A nanobody against an SH3 domain-containing protein

The starting design is a nanobody that rests all three CDR loops on its target, an SH3 domain-containing protein.

Target sequence: MDVVVIEQHTSEYPNPIVLNQGDRVALGEMDDEFPNWIFVTTEAGVKGWAPIQYIDKSGCGSEGTLLHDYDAWELNTVVGEKLTVLFELNAWYRASRTNGETGWVPVRSVQPA

Starting nanobody: EVQLLESGGGEVQPGGSLRLSCAASGFRFSKNAMSWYRQAPGKQREWVSEIDKLGDTTYAESVKGRFTISRDNAKNTLYLQMSSLRAEDTAVYYCAKLRIQLGGYVPIHWGQGTLVTVKP

Co-folded model of the target and the binder:
């Protein structure tokens, strides 16, 4: 699906968390605005938000293991820019730019082309 | 309508203390991370401190050990207790309502600010 940017999105986090399948993380709060994003912290102390669908929670719920590779890279967009949606998860798109760059954008920041 | 109203600014001598307050309305205060920013004359606005929904706090290195952020969810109020104030702390202080990006929190609404002046 092709979309067009209707609200500029600019990330304040140029080096977001990157996780590999099997990585252990400490689990924190869930976001109330975007569904199913959980705060995670690596053993090295790197922090960010990850989809709960990618996490196998421990029985106690305070730790988890990544089921998939994941990164929190966001696209910096301008109004009128065209993107290709790869998939939707938790009110965000993983999208591709025409130059091949991929990253997340909020669903609300775009509309179908 | 989101409203954030800062108060408690004023003039103070070096080494003094002030307590800033931010009265919040128009959103679920207890469901939102909150932050303080400041802007000195001629400078860009800079992050000071933040507090999440669980009460976990973080601070800029320049204020760590001197400033304490806190929240009272029953009163919809954010606080900044400032102590050991220095001339470089002179700035307009802003309360901010945060939203997530995937790498962390970002401000999406600002108050009008309250001026803190530390006399030389």
């Amino acid at each position: 699906m092709d979309v067009v940017v209707i609200e500029q999105h600019t990330s304040e986090y140029p080096n977001p968390i990157v996780l590999n399948q099997g990585d252990r993380v400490a689990l924190g709060e869930m976001d109330d605005e975007f569904p199913n994003w959980i705060f995670v912290t690596t053993e090295a102390g790197v922090k960010g938000w990850a989809p709960i669908q990618y996490i196998d929670k421990s029985g106690c719920g305070s730790e988890g293991t990544l089921l998939h590779d994941y990164d929190a890279w966001e696209l910096n967009t301008v109004v009128g820019e065209k993107l290709t949606v790869l998939f939707e998860l938790n009110a965000w798109y993983r999208a591709s730019r025409t130059n091949g760059e991929t990253g997340w954008v909020p669903v609300r920041s775009v509309q179908p082309a | 309508e989101v409203q954030l109203l800062e108060s408690g600014g004023g003039e103070v001598q070096p080494g003094g203390s002030l307590r800033l307050s931010c009265a919040a309305s128009g959103f679920r205060f207890s469901k939102n991370a909150m932050s303080w920013y400041r802007q000195a004359p001629g400078k860009q606005r800079e992050w000071v401190s933040e507090i999440d929904k669980l009460g976990d706090t973080t601070y800029a290195e320049s204020v760590k050990g001197r400033f304490t952020i806190s929240r009272d969810n029953a009163k919809n109020t954010l606080y900044l207790q400032m102590s050991s104030l220095r001339a470089e702390d002179t700035a307009v202080y802003y309360c901010a309502k945060l939203r997530i990006q995937l790498g962390g929190y970002v401000p999406i609404h600002w108050g009008q600010g309250t001026l803190v002046t530390v006399k030389p």

Residues are numbered sequentially along each chain, without an antibody numbering scheme. In CDR3, Ile100 and Leu102 lie against an aromatic patch formed by target Phe34, Trp37, Trp49, Trp92 and Trp104, while Gln101, Tyr105 and Val106 meet the target loop running from Thr10 to Tyr13. Lys31 of CDR1 and Asp52, Lys53 and Leu54 of CDR2 face an acidic stretch of the target, Glu29 to Asp32.

Every structure and binding outcome here comes from calculation, and none has been measured. Each mutant is compared with the parent sequence, meaning the best design up to that point.

1. What does T58D do in CDR2? It is predicted to strengthen binding. Thr58 has no steady partner on the target, whereas Asp58 forms a salt bridge with target Lys47, on a strand. That charge pairing probably outweighs the loss of packing between binder Arg99 and target Glu33. T58D joins the parent sequence.

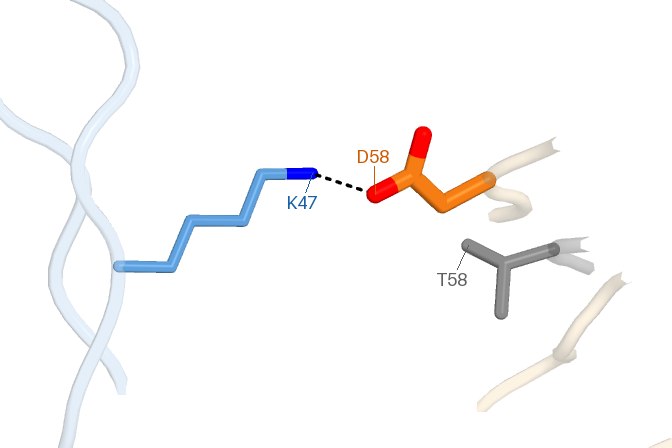
T58D beside target Lys47, with the old side chain in gray, the new one in orange and target residues in blue. In every panel, a dashed line is a polar contact in that particular model; a bond that most other predictions lack is treated as absent in the text.

2. How does D58P/Q101Y fare? The calculation strongly disfavors it, and the mutant has no reliable placement on the target. Proline cannot keep the salt bridge to target Lys47, and tyrosine replaces a glutamine that hydrogen-bonds to the backbone of target Thr10 and Glu12. Either edit could be responsible.

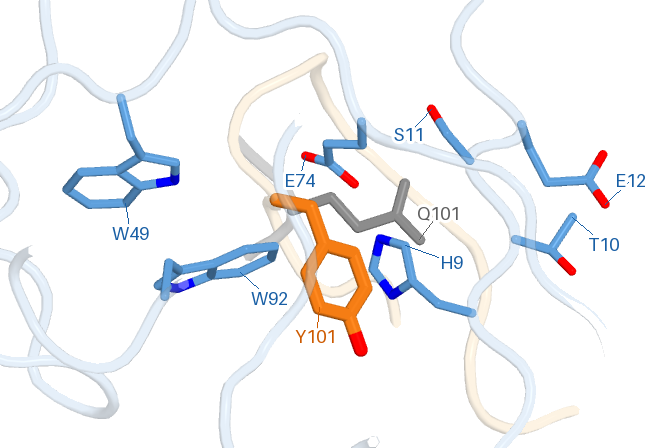
Q101Y with target His9 to Glu12, Trp49, Glu74 and Trp92.

3. What about Q101D alone, in CDR3? It is predicted to weaken binding greatly, leaving no trustworthy model of the complex. Aspartate is shorter than glutamine and lacks its amide hydrogen-bond donor, so it probably cannot hold the backbone of target Thr10 and Glu12 in the same way.

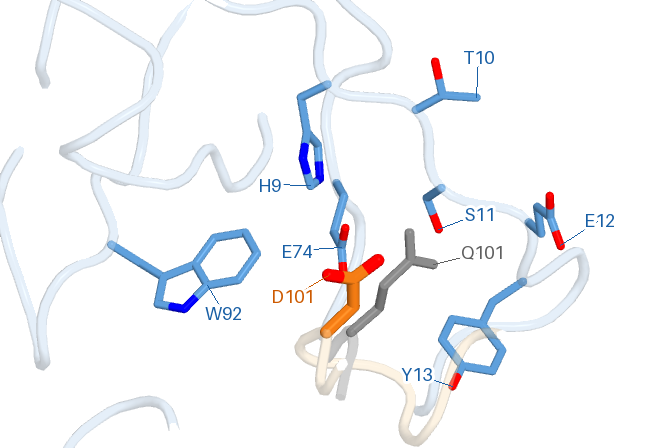
Q101D with target His9 to Tyr13, Glu74 and Trp92.

4. What follows from K31D/I100G, spanning CDR1 and CDR3? The pair is predicted to destabilize the complex severely. Binder Lys31 only grazes target Asp32, but aspartate there would bring like charges together. Glycine removes the side chain that Ile100 lays against target Asp31, Phe34 and Trp49. Both are plausible costs, though the binding mode is too uncertain to show them, and neither edit is tested alone.

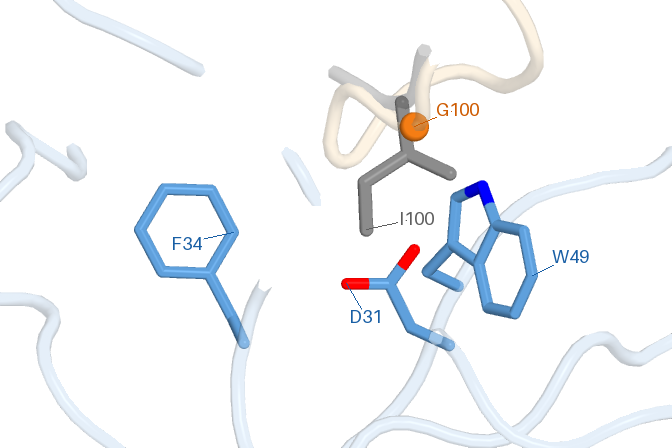
I100G with target Asp31, Phe34 and Trp49.

5. How does Q101E compare with the parent sequence? It is heavily disfavored by the calculation, and no dependable bound structure emerges. Glutamate keeps the length of glutamine, so reach alone cannot explain the aspartate result. The likelier problem is the missing amide donor, or a new negative charge near target Glu12 and Glu74.

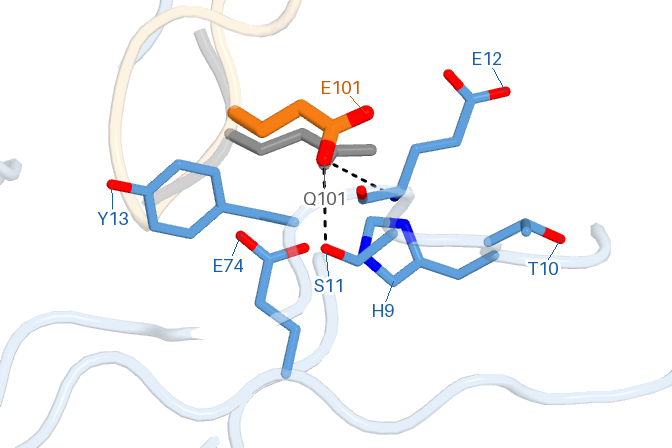
Q101E with target His9 to Tyr13 and Glu74.

6. What happens with K53R/G103K? Predicted binding weakens sharply, and the nanobody's position becomes uncertain. Binder Lys53 forms salt bridges with target Glu29 and Asp32, and arginine keeps that charge in a different shape. Gly103 skims target Tyr13, Pro16, Lys47, Gly48, Ala72 and Glu74, which suggests little room for lysine, although the two edits cannot be separated.

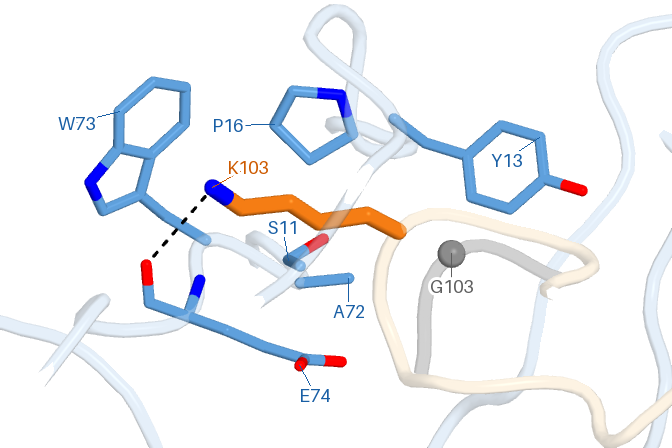
G103K with target Ser11, Tyr13, Pro16 and Ala72 to Glu74.

7. What does I100M do in CDR3? It is predicted to stabilize the complex greatly. Met100 keeps the contacts of isoleucine with target Asp31, Phe34 and Trp49, and also reaches Trp37 and Trp92. Its longer, unbranched chain probably fits better among these rings. Elsewhere, binder Gln101 gains a backbone hydrogen bond to target Trp49 and binder Tyr105 meets target Phe39, while binder Lys53 loses its salt bridge to target Glu29. I100M is carried forward.

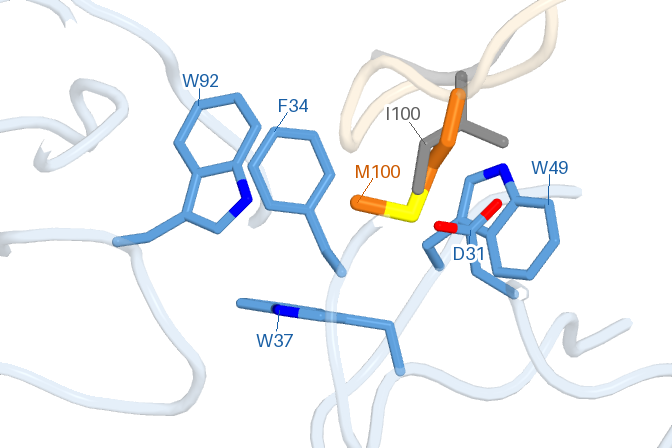
I100M with target Asp31, Phe34, Trp37, Trp49 and Trp92.

8. Where does A33K/D52M leave the design? This mutant is strongly disfavored by the calculation. Binder Asp52 sits close to target Glu29, so removing its charge and adding a nearby lysine looks sensible. Yet Lys33 finds no lasting contact where alanine brushed Glu29, and Met52 simply rests against that glutamate. Binder Lys53 loses its backbone hydrogen bond to Glu29, Leu54 loses its packing there, and Asp58 loses its salt bridge to target Lys47, suggesting that CDR2 as a whole is disturbed.

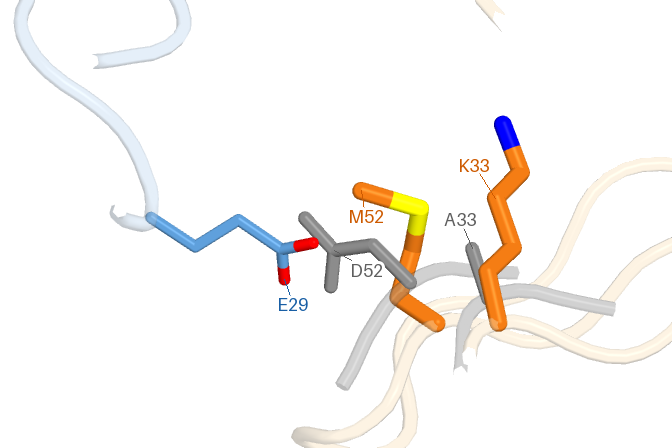
D52M and A33K with target Glu29.

9. What comes of Q101S/G104Y, both in CDR3? They are predicted to weaken binding by a wide margin, with no convincing arrangement of the two proteins. Serine may be too short to reproduce the hydrogen bonds of Gln101 to the target loop. Tyrosine also adds a large ring where Gly104 lightly touches target Tyr13 and Trp49, so crowding may contribute.

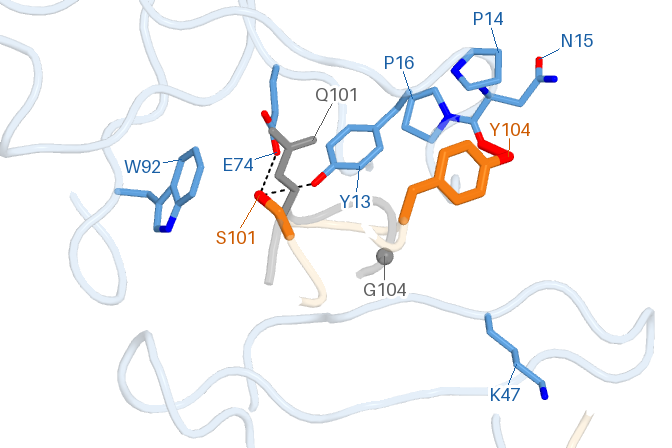
Q101S/G104Y with target Tyr13 to Pro16, Lys47, Glu74 and Trp92.

10. And N32R/I108D, in CDR1 and CDR3? The calculation favors it. Neither original residue contacts the target steadily. Asp108 does not either, and Arg32 only brushes target Asp31 and Glu33. A positive charge near that acidic loop may help, but the contacts do not really explain the gain or assign it to one edit. Both enter the parent sequence.

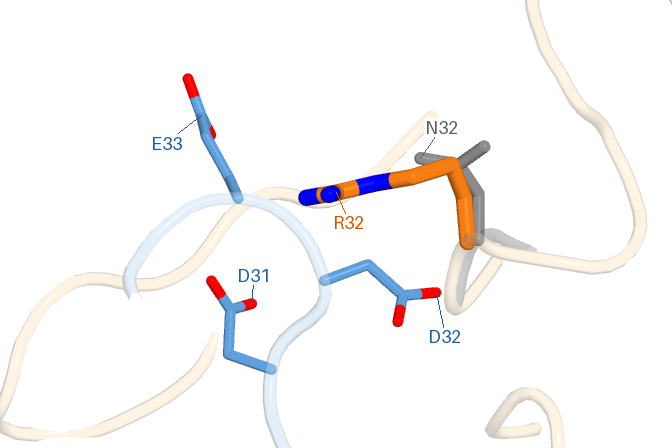
N32R with target Asp31, Asp32 and Glu33.

11. How does the complex respond to M100Y? It is predicted to be greatly destabilized, and the mutant cannot be placed with confidence. Met100 nestles among target Phe34, Trp37, Trp49 and Trp92. Tyrosine might seem a natural partner for them, but its rigid ring and polar hydroxyl probably fit poorly in a space to which methionine can adapt.

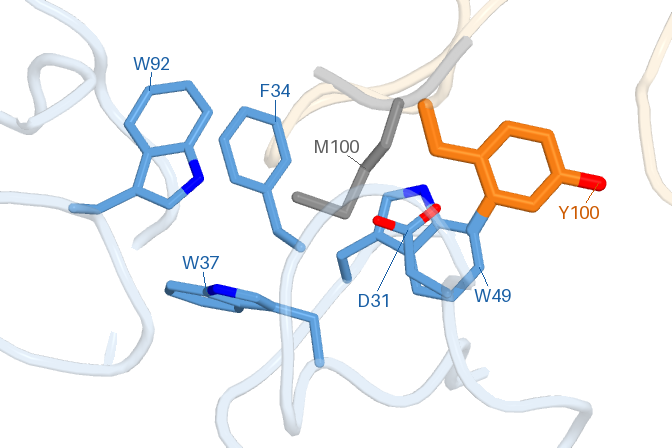
M100Y with target Asp31, Phe34, Trp37, Trp49 and Trp92.

12. What is the effect of G104L on its own? A large weakening of binding is predicted, with no reliable bound model. Gly104 makes only glancing contact with target Tyr13, Gly48 and Trp49. Leucine may not fit there, or CDR3 may need backbone angles that glycine adopts most easily.

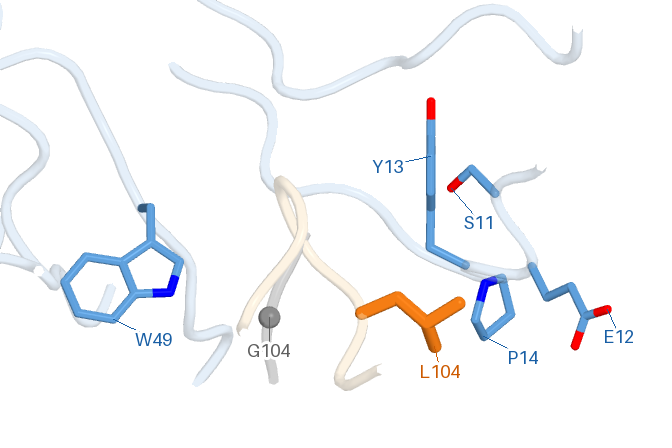
G104L with target Ser11 to Pro14 and Trp49.

13. What about G103W, one position earlier? The calculation disfavors it strongly. Where glycine merely skims the surface, Trp103 hydrogen-bonds to target Ser11 and lies against Pro16, and binder Gly104 gains a backbone hydrogen bond to target Trp49. However, binder Gln101 loses its hydrogen bond to the backbone of target Glu12, binder Val106 loses its packing on that residue, and binder Tyr105 loses its backbone bond to target Tyr13. The ring appears to gain its contacts by displacing more valuable ones.

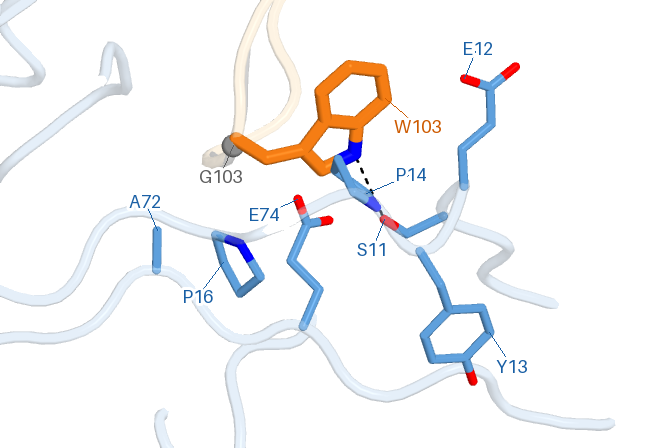
G103W with target Ser11 to Pro14, Pro16, Ala72 and Glu74.

14. How does D52R/G104F turn out? It is predicted to destabilize the complex severely, leaving the binding mode unresolved. Arginine could in principle pair with target Glu29, but it is much bulkier than Asp52. Phenylalanine replaces the same glycine as in G104L and may suffice to explain the result, so this mutant says little about Arg52 itself.

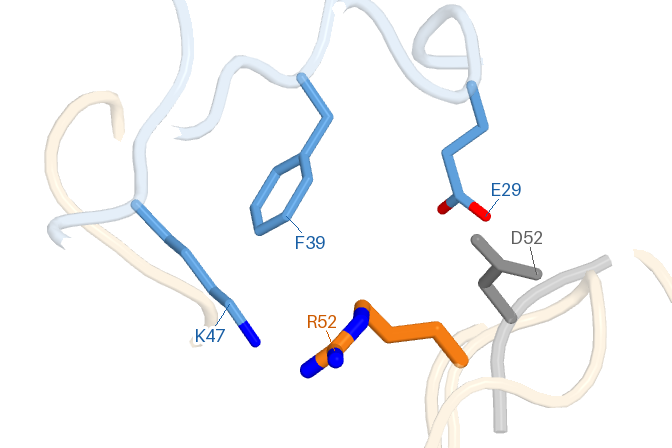
D52R with target Glu29, Phe39 and Lys47.

15. What does A33K/Q101L bring? Predicted binding is far weaker, and no credible docked structure results. The leucine side chain cannot hydrogen-bond to the backbone of target Thr10 and Glu12, which fits the other results at binder position 101. Lys33, replacing a small alanine beside target Glu29, may add a cost of its own.

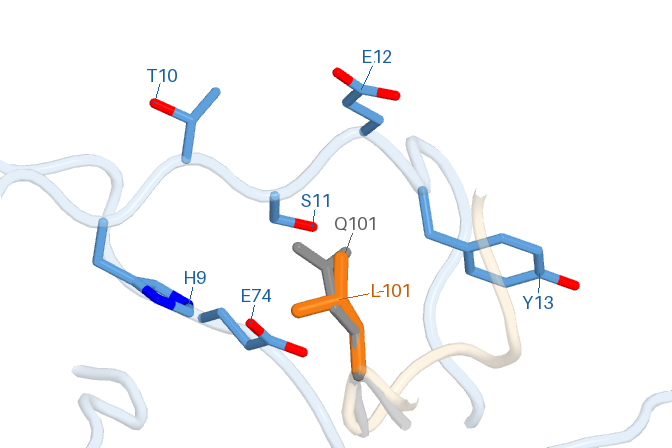
Q101L with target His9 to Tyr13 and Glu74.

16. Which way does D52N/Y105L go? It is heavily disfavored by the calculation. Asn52 still rests against target Glu29, now without the like charge. Leu105 keeps the backbone hydrogen bond to target Tyr13 and the packing against Trp49, but gives up tyrosine's hydrogen bond to Glu29 and its contact with Phe39. Binder Gln101 also loses its backbone bond to target Trp49. The missing ring and hydroxyl are a plausible cause, though D52N may share the blame.

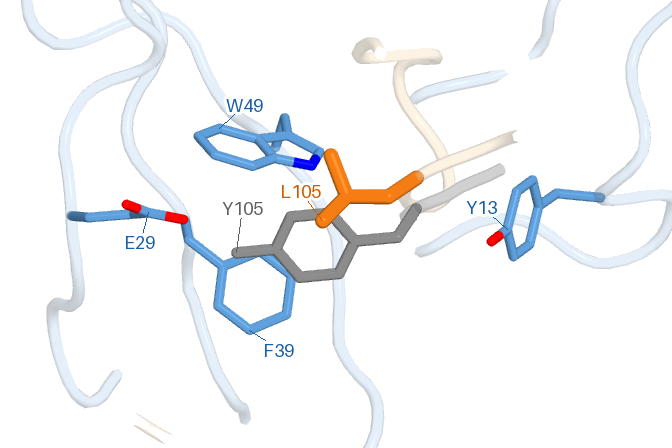
Y105L with target Tyr13, Glu29, Phe39 and Trp49.

The best design of the series is mutant 10, which carries N32R/T58D/I100M/I108D. Its interface is modelled with confidence, and it is predicted to bind far more strongly than the starting design.

Final nanobody: EVQLLESGGGEVQPGGSLRLSCAASGFRFSKRAMSWYRQAPGKQREWVSEIDKLGDTDYAESVKGRFTISRDNAKNTLYLQMSSLRAEDTAVYYCAKLRMQLGGYVPDHWGQGTLVTVKP

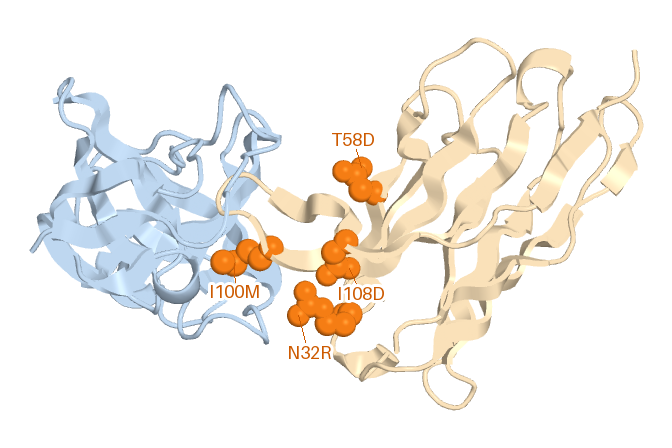
The whole final complex, with the target in pale blue, the binder in pale orange and the side chains that differ from the start as orange spheres.

So what does this target want from a binder? The predictions favor a CDR3 that fills its aromatic patch with aliphatic side chains. Flexible methionine at binder position 100 does much better than isoleucine or tyrosine, and Leu102, though never varied, packs extensively beside it. The calculation also favors the neutral amide of Gln101 against the target's loop backbone, and glycines at binder positions 103 and 104. Binder Tyr105 appears useful for reaching target Glu29 and Phe39, though that evidence comes from a paired edit.

Around this core, the predictions favor aspartate at binder position 58, opposite target Lys47, and binder Arg32 and Asp108 taken together. They argue against replacing Gln101, adding bulk at either glycine, or placing a tyrosine ring at position 100. Every mutant that removes binder Asp52 is also disfavored, always alongside another edit, so its apparent charge conflict with target Glu29 is not reason enough to change it.